Antibody Fv variants against a Flavobacteriales helix-turn-helix protein

The target was a helix-turn-helix domain-containing protein from Flavobacteriales. Its site comprised the N-terminal segment, the helix that follows, and several helices and loops further along the chain. However plausible, all structures and binding effects described here were computed rather than measured.

Target sequence: MMIEFISITERIQYIIDNQYNENQKKFAESIGFSPQVVSNIVSGRKSKPSFDVLNAIISTNDDINARWLLTGKGEILKQEQPKQEVANIDYKEKYYKALEKNTELHERIDALQQKLLDSASNMEDNMNRSVG

Starting Fv: VH: EVQLVQSGAEVKKPGASVKVSCKASGYKYKYLPIHWVRQAPGQGLEWIGGIRPRPGEAFYRRKFQGRVTMTADTSTSTVYMELSSLRSEDTAVYYCARVAPVGNALDYWGQGTLVTVSS VL: DVQVTQSPSSLSASVGDRVTITCRSSESIDPDDPYNFLSWYLHKPGKAPQLLIYEISNRASGVPDRFSGSGSGTDFTLTISSLQPEDFATYYCQQLTENGMTFGQGTKVEIK

The predicted pose of the binder on its target:
Amino acid sequence: MMIEFISITERIQYIIDNQYNENQKKFAESIGFSPQVVSNIVSGRKSKPSFDVLNAIISTNDDINARWLLTGKGEILKQEQPKQEVANIDYKEKYYKALEKNTELHERIDALQQKLLDSASNMEDNMNRSVG
Amino acid sequence: EVQLVQSGAEVKKPGASVKVSCKASGYKYKYLPIHWVRQAPGQGLEWIGGIRPRPGEAFYRRKFQGRVTMTADTSTSTVYMELSSLRSEDTAVYYCARVAPVGNALDYWGQGTLVTVSS
Amino acid sequence: DVQVTQSPSSLSASVGDRVTITCRSSESIDPDDPYNFLSWYLHKPGKAPQLLIYEISNRASGVPDRFSGSGSGTDFTLTISSLQPEDFATYYCQQLTENGMTFGQGTKVEIK
């Protein structure tokens, strides 16, 4: 199982709680999406947000650091810096790289699990134990 | 402000179980993950595992898999760690700590709970 | 599993000294990788650990500026520019990866 300490959906919930006083409906309306879309992202359904939703969040909440929202890196709120510095960074690419990394890690886990199953089928060498 | 308050010290015999509580307060989003770290006498810090209070998803270091259970009660903002089949080497101070929303570091820690396992 | 090794295991120093502690990770840390984070903690007997540095080089709230972190790849450093009496403690580096959280074995800083 891959461990994500703070996920993008948890970062979105953090914005709702601290910027919108825990009001999901108000948050959804502010970014131009239905409350159900937001609920699906932040609740137990764990839907991954589309870039359109993320772009709307960033556009509506211009005090939020896009790098932090999209990657978990950096400060939550923008420093007193020019917006052109933010615009020169392709956070869309960074977000999709993070999703790609997640997929690669899941594929590696599946591959290791298959090697474990293959090793169990070939119990001719008991010295070769799988690592969990 | 931000506080993680743990249950009191425990003395247990080998083979028993212990359940330590950690109550969070002083911040708006109380669903930040909570992790458990212990320190045995004369030893360093050792990560045990963590829990996302919503939806209650727990994940454990492989060493503790099968002996540890973490649960959350979001209505009381409390998480629990239960360690079973205790041995003398489980004697340690057990800490809960909050994962910060920035840097994925443990920014606030409970005061610690001493668990002593003695025959 | 990722291993994190600190050096030295202990050191003796005087108030005012510059102290450097190193941390080596068995896996390279990409600062843009959302699954890899490196942090430093201070731990005194009888107290909870205290976060000093997150994301390699950022000081946590309330941490004095004599503490600084640096490094890249597999090699990371915590520096205390002028050791104060309250800095005699054990220091831990900690790496977070997709496999979980790993602490170094600690570096005890003692009064000479």

Binder residues carry the prefix H: (heavy chain) or L: (light chain), and target residues have none. Numbering is sequential along each chain. In the starting model, the Fv covered hydrophobic I3, F5, I6, Y14 and I76, paired H:R52 with E10, and laid CDR-L1 along K73. Each round edited the best design so far, called the reference, and was compared with it.

In round 1, predicted affinity decreased following H:K28->L + H:F59->L. In CDR-H2, H:F59 had rested against I3, while H:K28 in CDR-H1 had only grazed D17, N21 and E22. Leucine may have covered I3 less well, or a useful charge near acidic residues may have been lost, but the variant could not be placed reliably enough to tell.

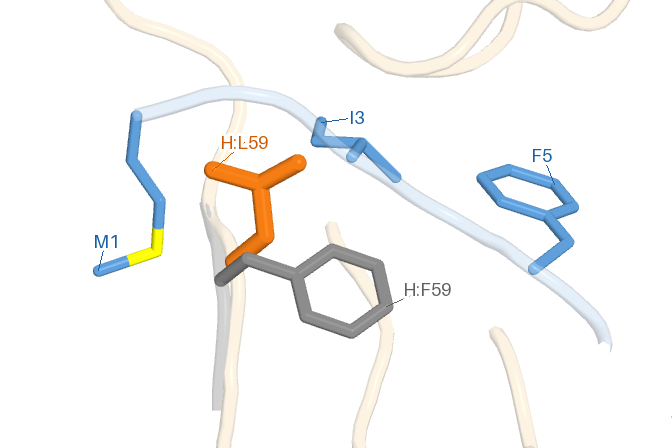
H:F59->L overlaid on the earlier pose near M1, I3 and F5, with the old side chain gray, the new one orange and target residues blue. The close-ups each come from a single predicted structure, whose polar contacts are dashed; some don't hold up in repeat predictions, and the text doesn't count them.

The round 2 variant, H:V102->I + L:Y35->E, was predicted to bind more weakly. H:V102 in CDR-H3 had contacted E75 and I76. L:Y35 in CDR-L1 had lain against M2 and K101 and hydrogen-bonded to E4 and N102. No dependable pose emerged, so crowding by isoleucine and repulsion between the new glutamate and E4 remained conjectures.

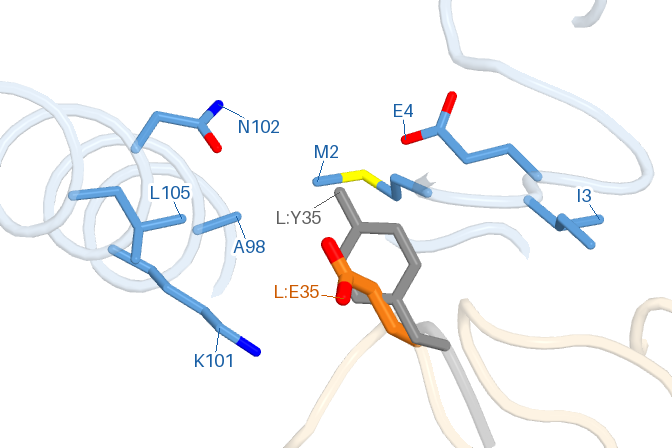
L:Y35->E with target M2, E4, K101 and N102.

In round 3, the modelled interaction of H:R52->H + L:E55->W kept the strength of the reference, and the edits were not adopted. In CDR-H2, histidine gave up arginine's salt bridge to E10 and hydrogen bonds to the E4 and F5 backbone, but hydrogen-bonded to E10. In CDR-L2, tryptophan exchanged a bond to the G74 backbone for broader packing across R67, K73 and G74. These gains and losses may have cancelled.

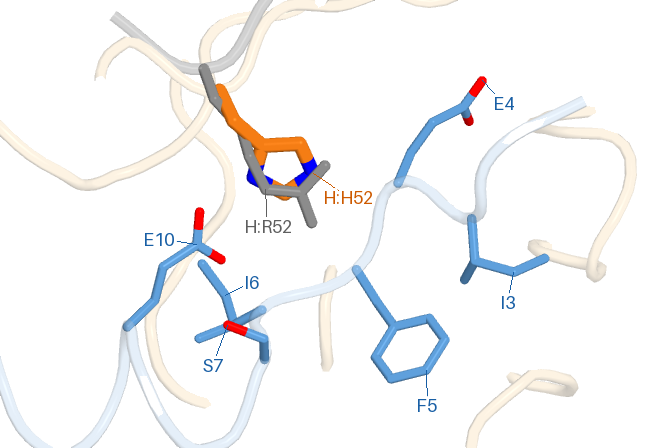
H:R52->H with target E4, F5 and E10.

The binder bearing H:P101->K + L:G100->E, in round 4, was expected to engage the target less tightly. H:P101 in CDR-H3 had nestled against Y14 and I76, its backbone hydrogen-bonded to W68, whereas L:G100 in CDR-L3 had scarcely reached I3. The variant's pose was uncertain. A flexible, charged lysine plausibly suited that hydrophobic patch poorly, although replacing glycine could also have strained CDR-L3.

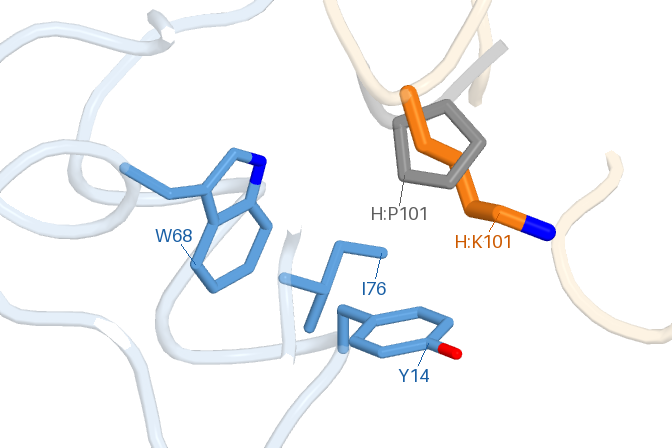
H:P101->K with target Y14, W68 and I76.

In round 5, the CDR-H1 and CDR-L3 edits H:Y29->N + L:E98->Y strengthened predicted binding, and this variant became the reference. H:N29 kept the contact with Y14 but not those with Q13 and D17. L:Y98 preserved packing with L105 and the backbone-to-backbone hydrogen bond with I3. Elsewhere, H:R54 gained a bond to the V42 backbone, H:P55 met G44, and H:R52 moved its hydrogen bonding from E4 and F5 to S7. The benefit may have come from this resettling of CDR-H2, and could not be assigned to either edit.

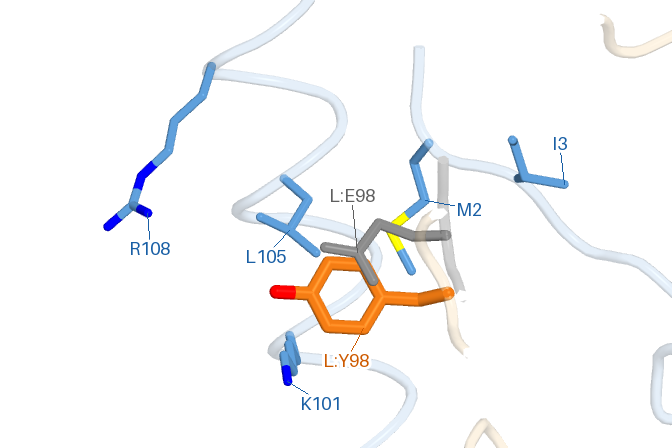
L:E98->Y with target M2, I3 and L105.

In round 6, computed affinity following H:N104->I + L:F37->Y was about maintained, and the reference stood. Isoleucine in CDR-H3 reached F5 as well as I6, and tyrosine in CDR-L1 lay against K73 as phenylalanine had. The salt bridge from L:D32 to K94 disappeared, and the added hydrophobic contact brought no evident net benefit.

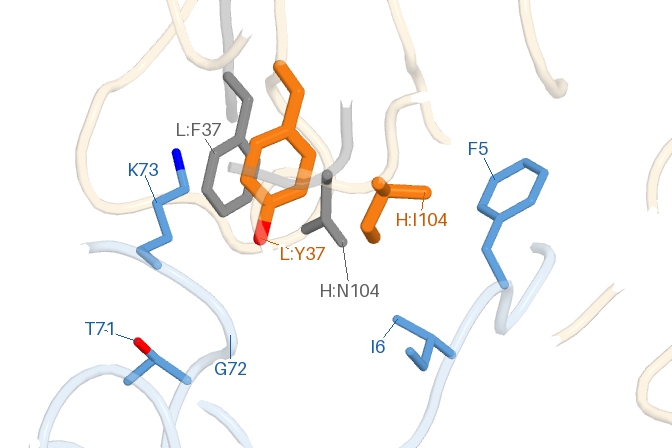
L:F37->Y + H:N104->I with target F5, I6 and K73.

All told, the round 7 variant, L:Y35->G + L:G100->S, was predicted to bind much like the reference and was not kept. Glycine surrendered the tyrosine's contact with M2 and hydrogen bond to N102, while L:S100 only brushed F5. H:R54 gained contact with S43. The tyrosine therefore seemed to contribute less than its contacts implied.

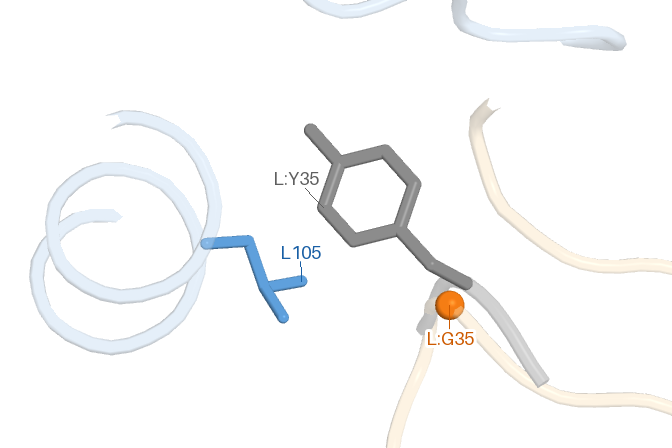
L:Y35->G near target L105, with the old binder overlaid on the new pose.

In round 8, the interaction made by L:D32->N + L:Y35->T roughly held its predicted strength, leaving the reference unchanged. Neutral asparagine lost the salt bridges to R67 and K94, and threonine made only glancing contact with M2 and L105. These CDR-L1 side chains appeared dispensable, perhaps because surface salt bridges often do little more than repay the cost of shedding water.

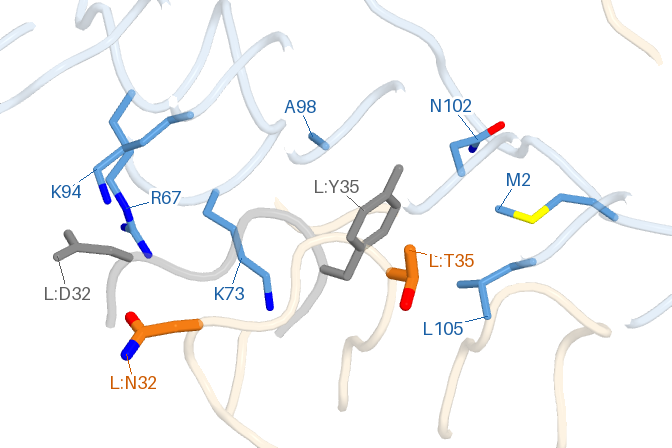
L:Y35->T + L:D32->N with target M2, R67, K94 and N102.

The binder bearing H:Y31->T + L:D30->R, in round 9, was modelled as engaging less tightly than the reference. Threonine in CDR-H1 lost most of the tyrosine's packing with Q13. In CDR-L1, the backbone hydrogen bond from L:D30 to K73 vanished, and arginine brought a positive charge near that lysine. Either could have mattered, as could the accompanying loss of bonds to S7, V42 and K94.

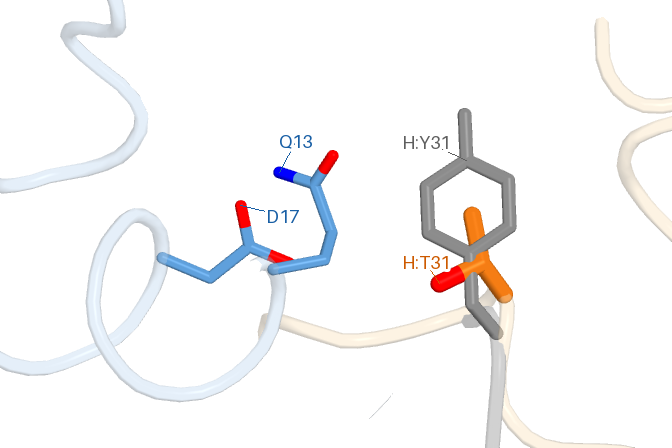
H:Y31->T with target Q13 and D17.

In round 10, the CDR-H2 and CDR-L3 edits H:R52->K + L:L96->T strengthened computed binding and were carried forward. Lysine retained the salt bridge to E10, packed against that residue, and hydrogen-bonded to the E4 backbone in place of S7. Threonine still contacted F5, as leucine had. Lysine's smaller charged group may have fitted better beside E10, although the two edits were not tested separately.

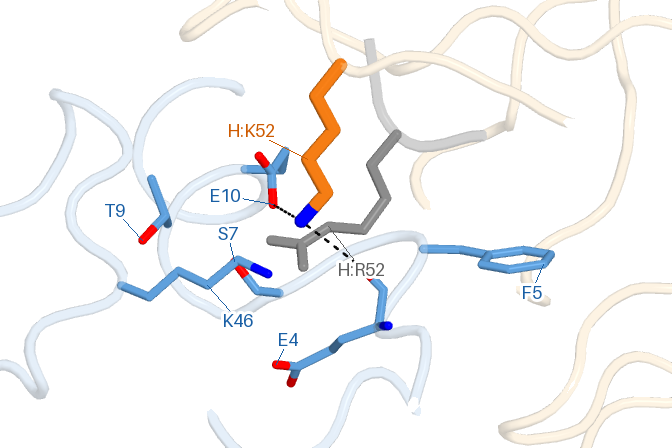
H:R52->K with target E4, S7 and E10.

In round 11, predicted affinity following H:K52->S + L:Y35->G increased, giving a new reference. Serine replaced the salt bridge to E10 with a hydrogen bond, and glycine gave up contacts with M2, E4 and N102. New packing appeared between H:L32 and I6, H:P33 and E10, and H:N104 and F5, while H:F59 lost F5. A short side chain at H:52 may have let neighbouring loops settle closer. Because L:Y35->G had been part of a neutral pair in round 7, serine was the likelier contributor, though the backgrounds differed.

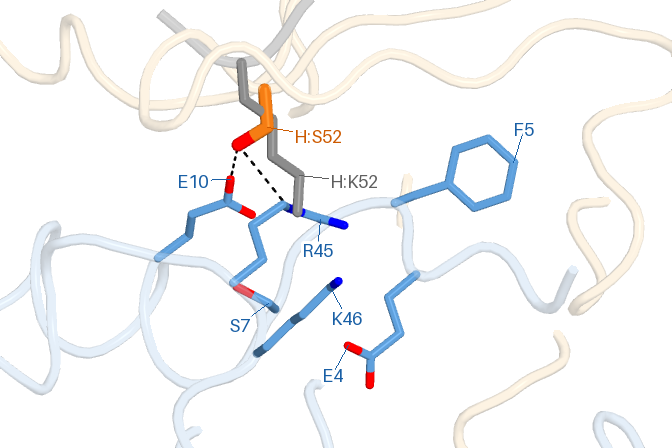
H:K52->S with target E4, E10, R45 and K46.

The round 12 variant, H:K30->N + H:S52->I, was predicted to bind far more weakly. Isoleucine, whose side chain cannot hydrogen-bond, left E10 and lay against R45. H:L32 lost I6 and Y14, and H:P33 lost E10, although H:Y31 made new contacts. Since H:K30 had only skimmed D17 and H:N30 made no lasting contact, a branched hydrophobic group beside the E10 carboxylate was the more probable cause.

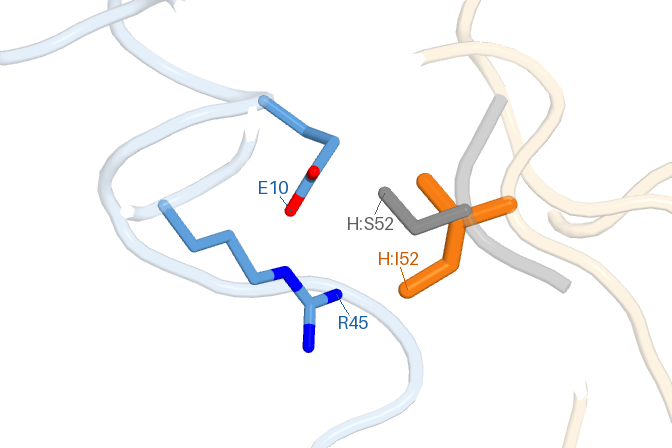
H:S52->I with target E10 and R45.

In round 13, the interaction made by H:H35->Y + H:S52->Q lost a great deal of predicted strength. Tyrosine in CDR-H1 still met F5, and glutamine hydrogen-bonded to both E10 and the F5 backbone. However, the pose shifted, separating H:L32 from I6 and H:P33 from E10 and undoing the packing of H:R54 with V42. A bond to E10 was thus insufficient, and added bulk at either position may have displaced the Fv.

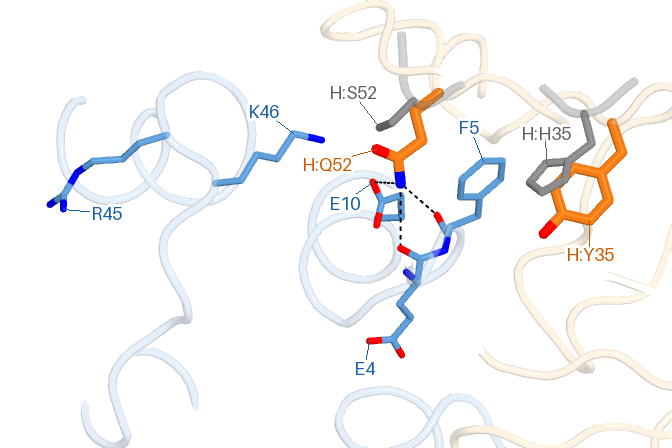
H:S52->Q + H:H35->Y with target E4, F5 and E10.

The binder bearing H:Y27->R + H:Y31->V, in round 14, was expected to hold the target less tightly. H:Y27 had been at the fringe of the site near E22, arginine found no stable partner, and valine still contacted Q13. The clearer losses were at H:R54, which released V42 and S43. Direct contacts explained little, but one or both CDR-H1 tyrosines may have supported the neighbouring loop.

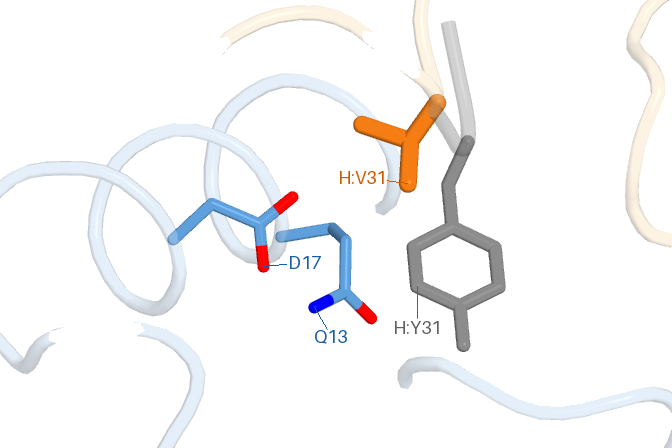
H:Y31->V with target Q13 and D17.

In round 15, the CDR-H3 edits H:P101->Y + H:G103->H greatly weakened predicted binding. Proline had engaged Y14, W68 and I76, and glycine had lain just within reach of G72. No reliable pose was obtained. Aromatic rings may have overfilled the space or reshaped the loop. Together with round 4, this suggested a preference for proline at H:101, although neither round changed it alone.

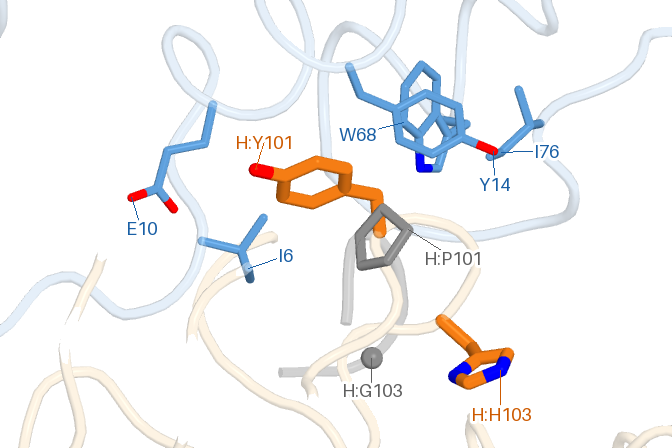
H:P101->Y + H:G103->H with target Y14, W68 and I76.

In round 16, computed affinity following L:P34->L + L:N58->I was essentially maintained, and the edits were not adopted. Leucine in CDR-L1 covered T71 and A98 as proline had, and L:58 in CDR-L2 remained marginal to E75. L:Y54 lost its hydrogen bond and packing with E75, and H:L32 lost I6, suggesting that these contacts were not essential.

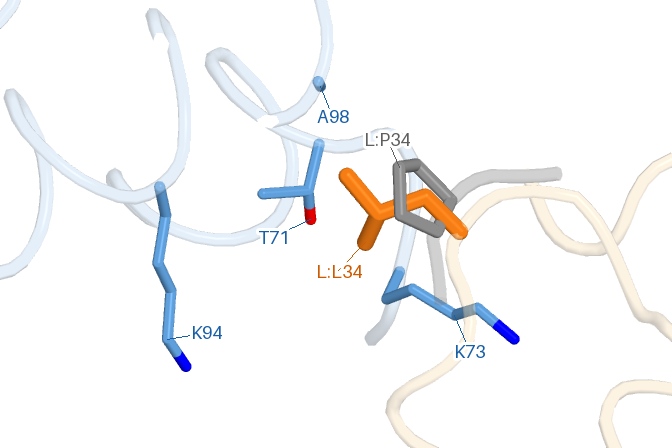
L:P34->L with target T71 and A98.

The best design overall was that of round 11, which was predicted to bind far better than the starting Fv. It carried H:Y29->N + H:R52->S + L:Y35->G + L:L96->T + L:E98->Y, and its interface was modelled with confidence.

Final Fv: VH: EVQLVQSGAEVKKPGASVKVSCKASGYKNKYLPIHWVRQAPGQGLEWIGGISPRPGEAFYRRKFQGRVTMTADTSTSTVYMELSSLRSEDTAVYYCARVAPVGNALDYWGQGTLVTVSS VL: DVQVTQSPSSLSASVGDRVTITCRSSESIDPDDPGNFLSWYLHKPGKAPQLLIYEISNRASGVPDRFSGSGSGTDFTLTISSLQPEDFATYYCQQTTYNGMTFGQGTKVEIK

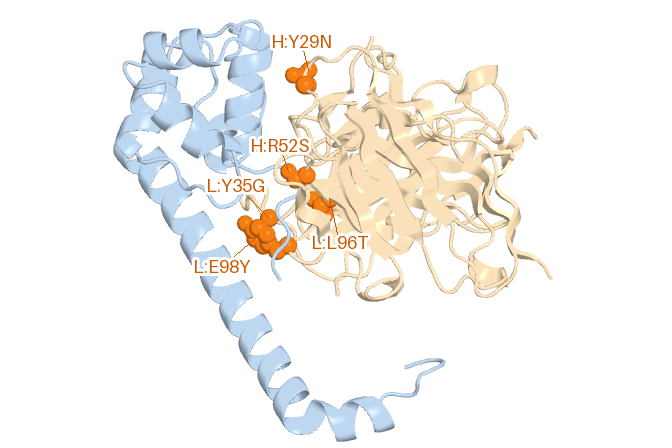
The final complex, with the target pale blue, the binder pale orange and side chains that differ from the start as orange spheres.

Taken together, the predictions favored a binder that enclosed the target's hydrophobic N-terminal segment. H:H35, H:W47, H:V99, H:N104, L:T96 and L:M101 surrounded F5, while H:F59 and the backbone of L:Y98 held I3. Compact nonpolar H:P101 and H:V102 covered I76, with the proline, H:N29 and H:L32 against Y14. Beside E10, the preferred design had a small hydrogen-bond donor, serine, at H:52. It also kept tyrosine at H:31 against Q13, arginine at H:54 reaching Q13 and V42, and the CDR-L1 backbone bonded to K73.

The models tolerated losing the charge at L:32, shrinking L:35 to glycine or threonine, and placing leucine at L:34 or tyrosine at L:37. They disfavored variants that put isoleucine at H:52, enlarged H:35 and H:52 together, shortened H:Y31 or H:F59, replaced H:P101, or brought like charges near E4 or K73. Because every edit was tested in a pair, these single-position preferences remained inferences.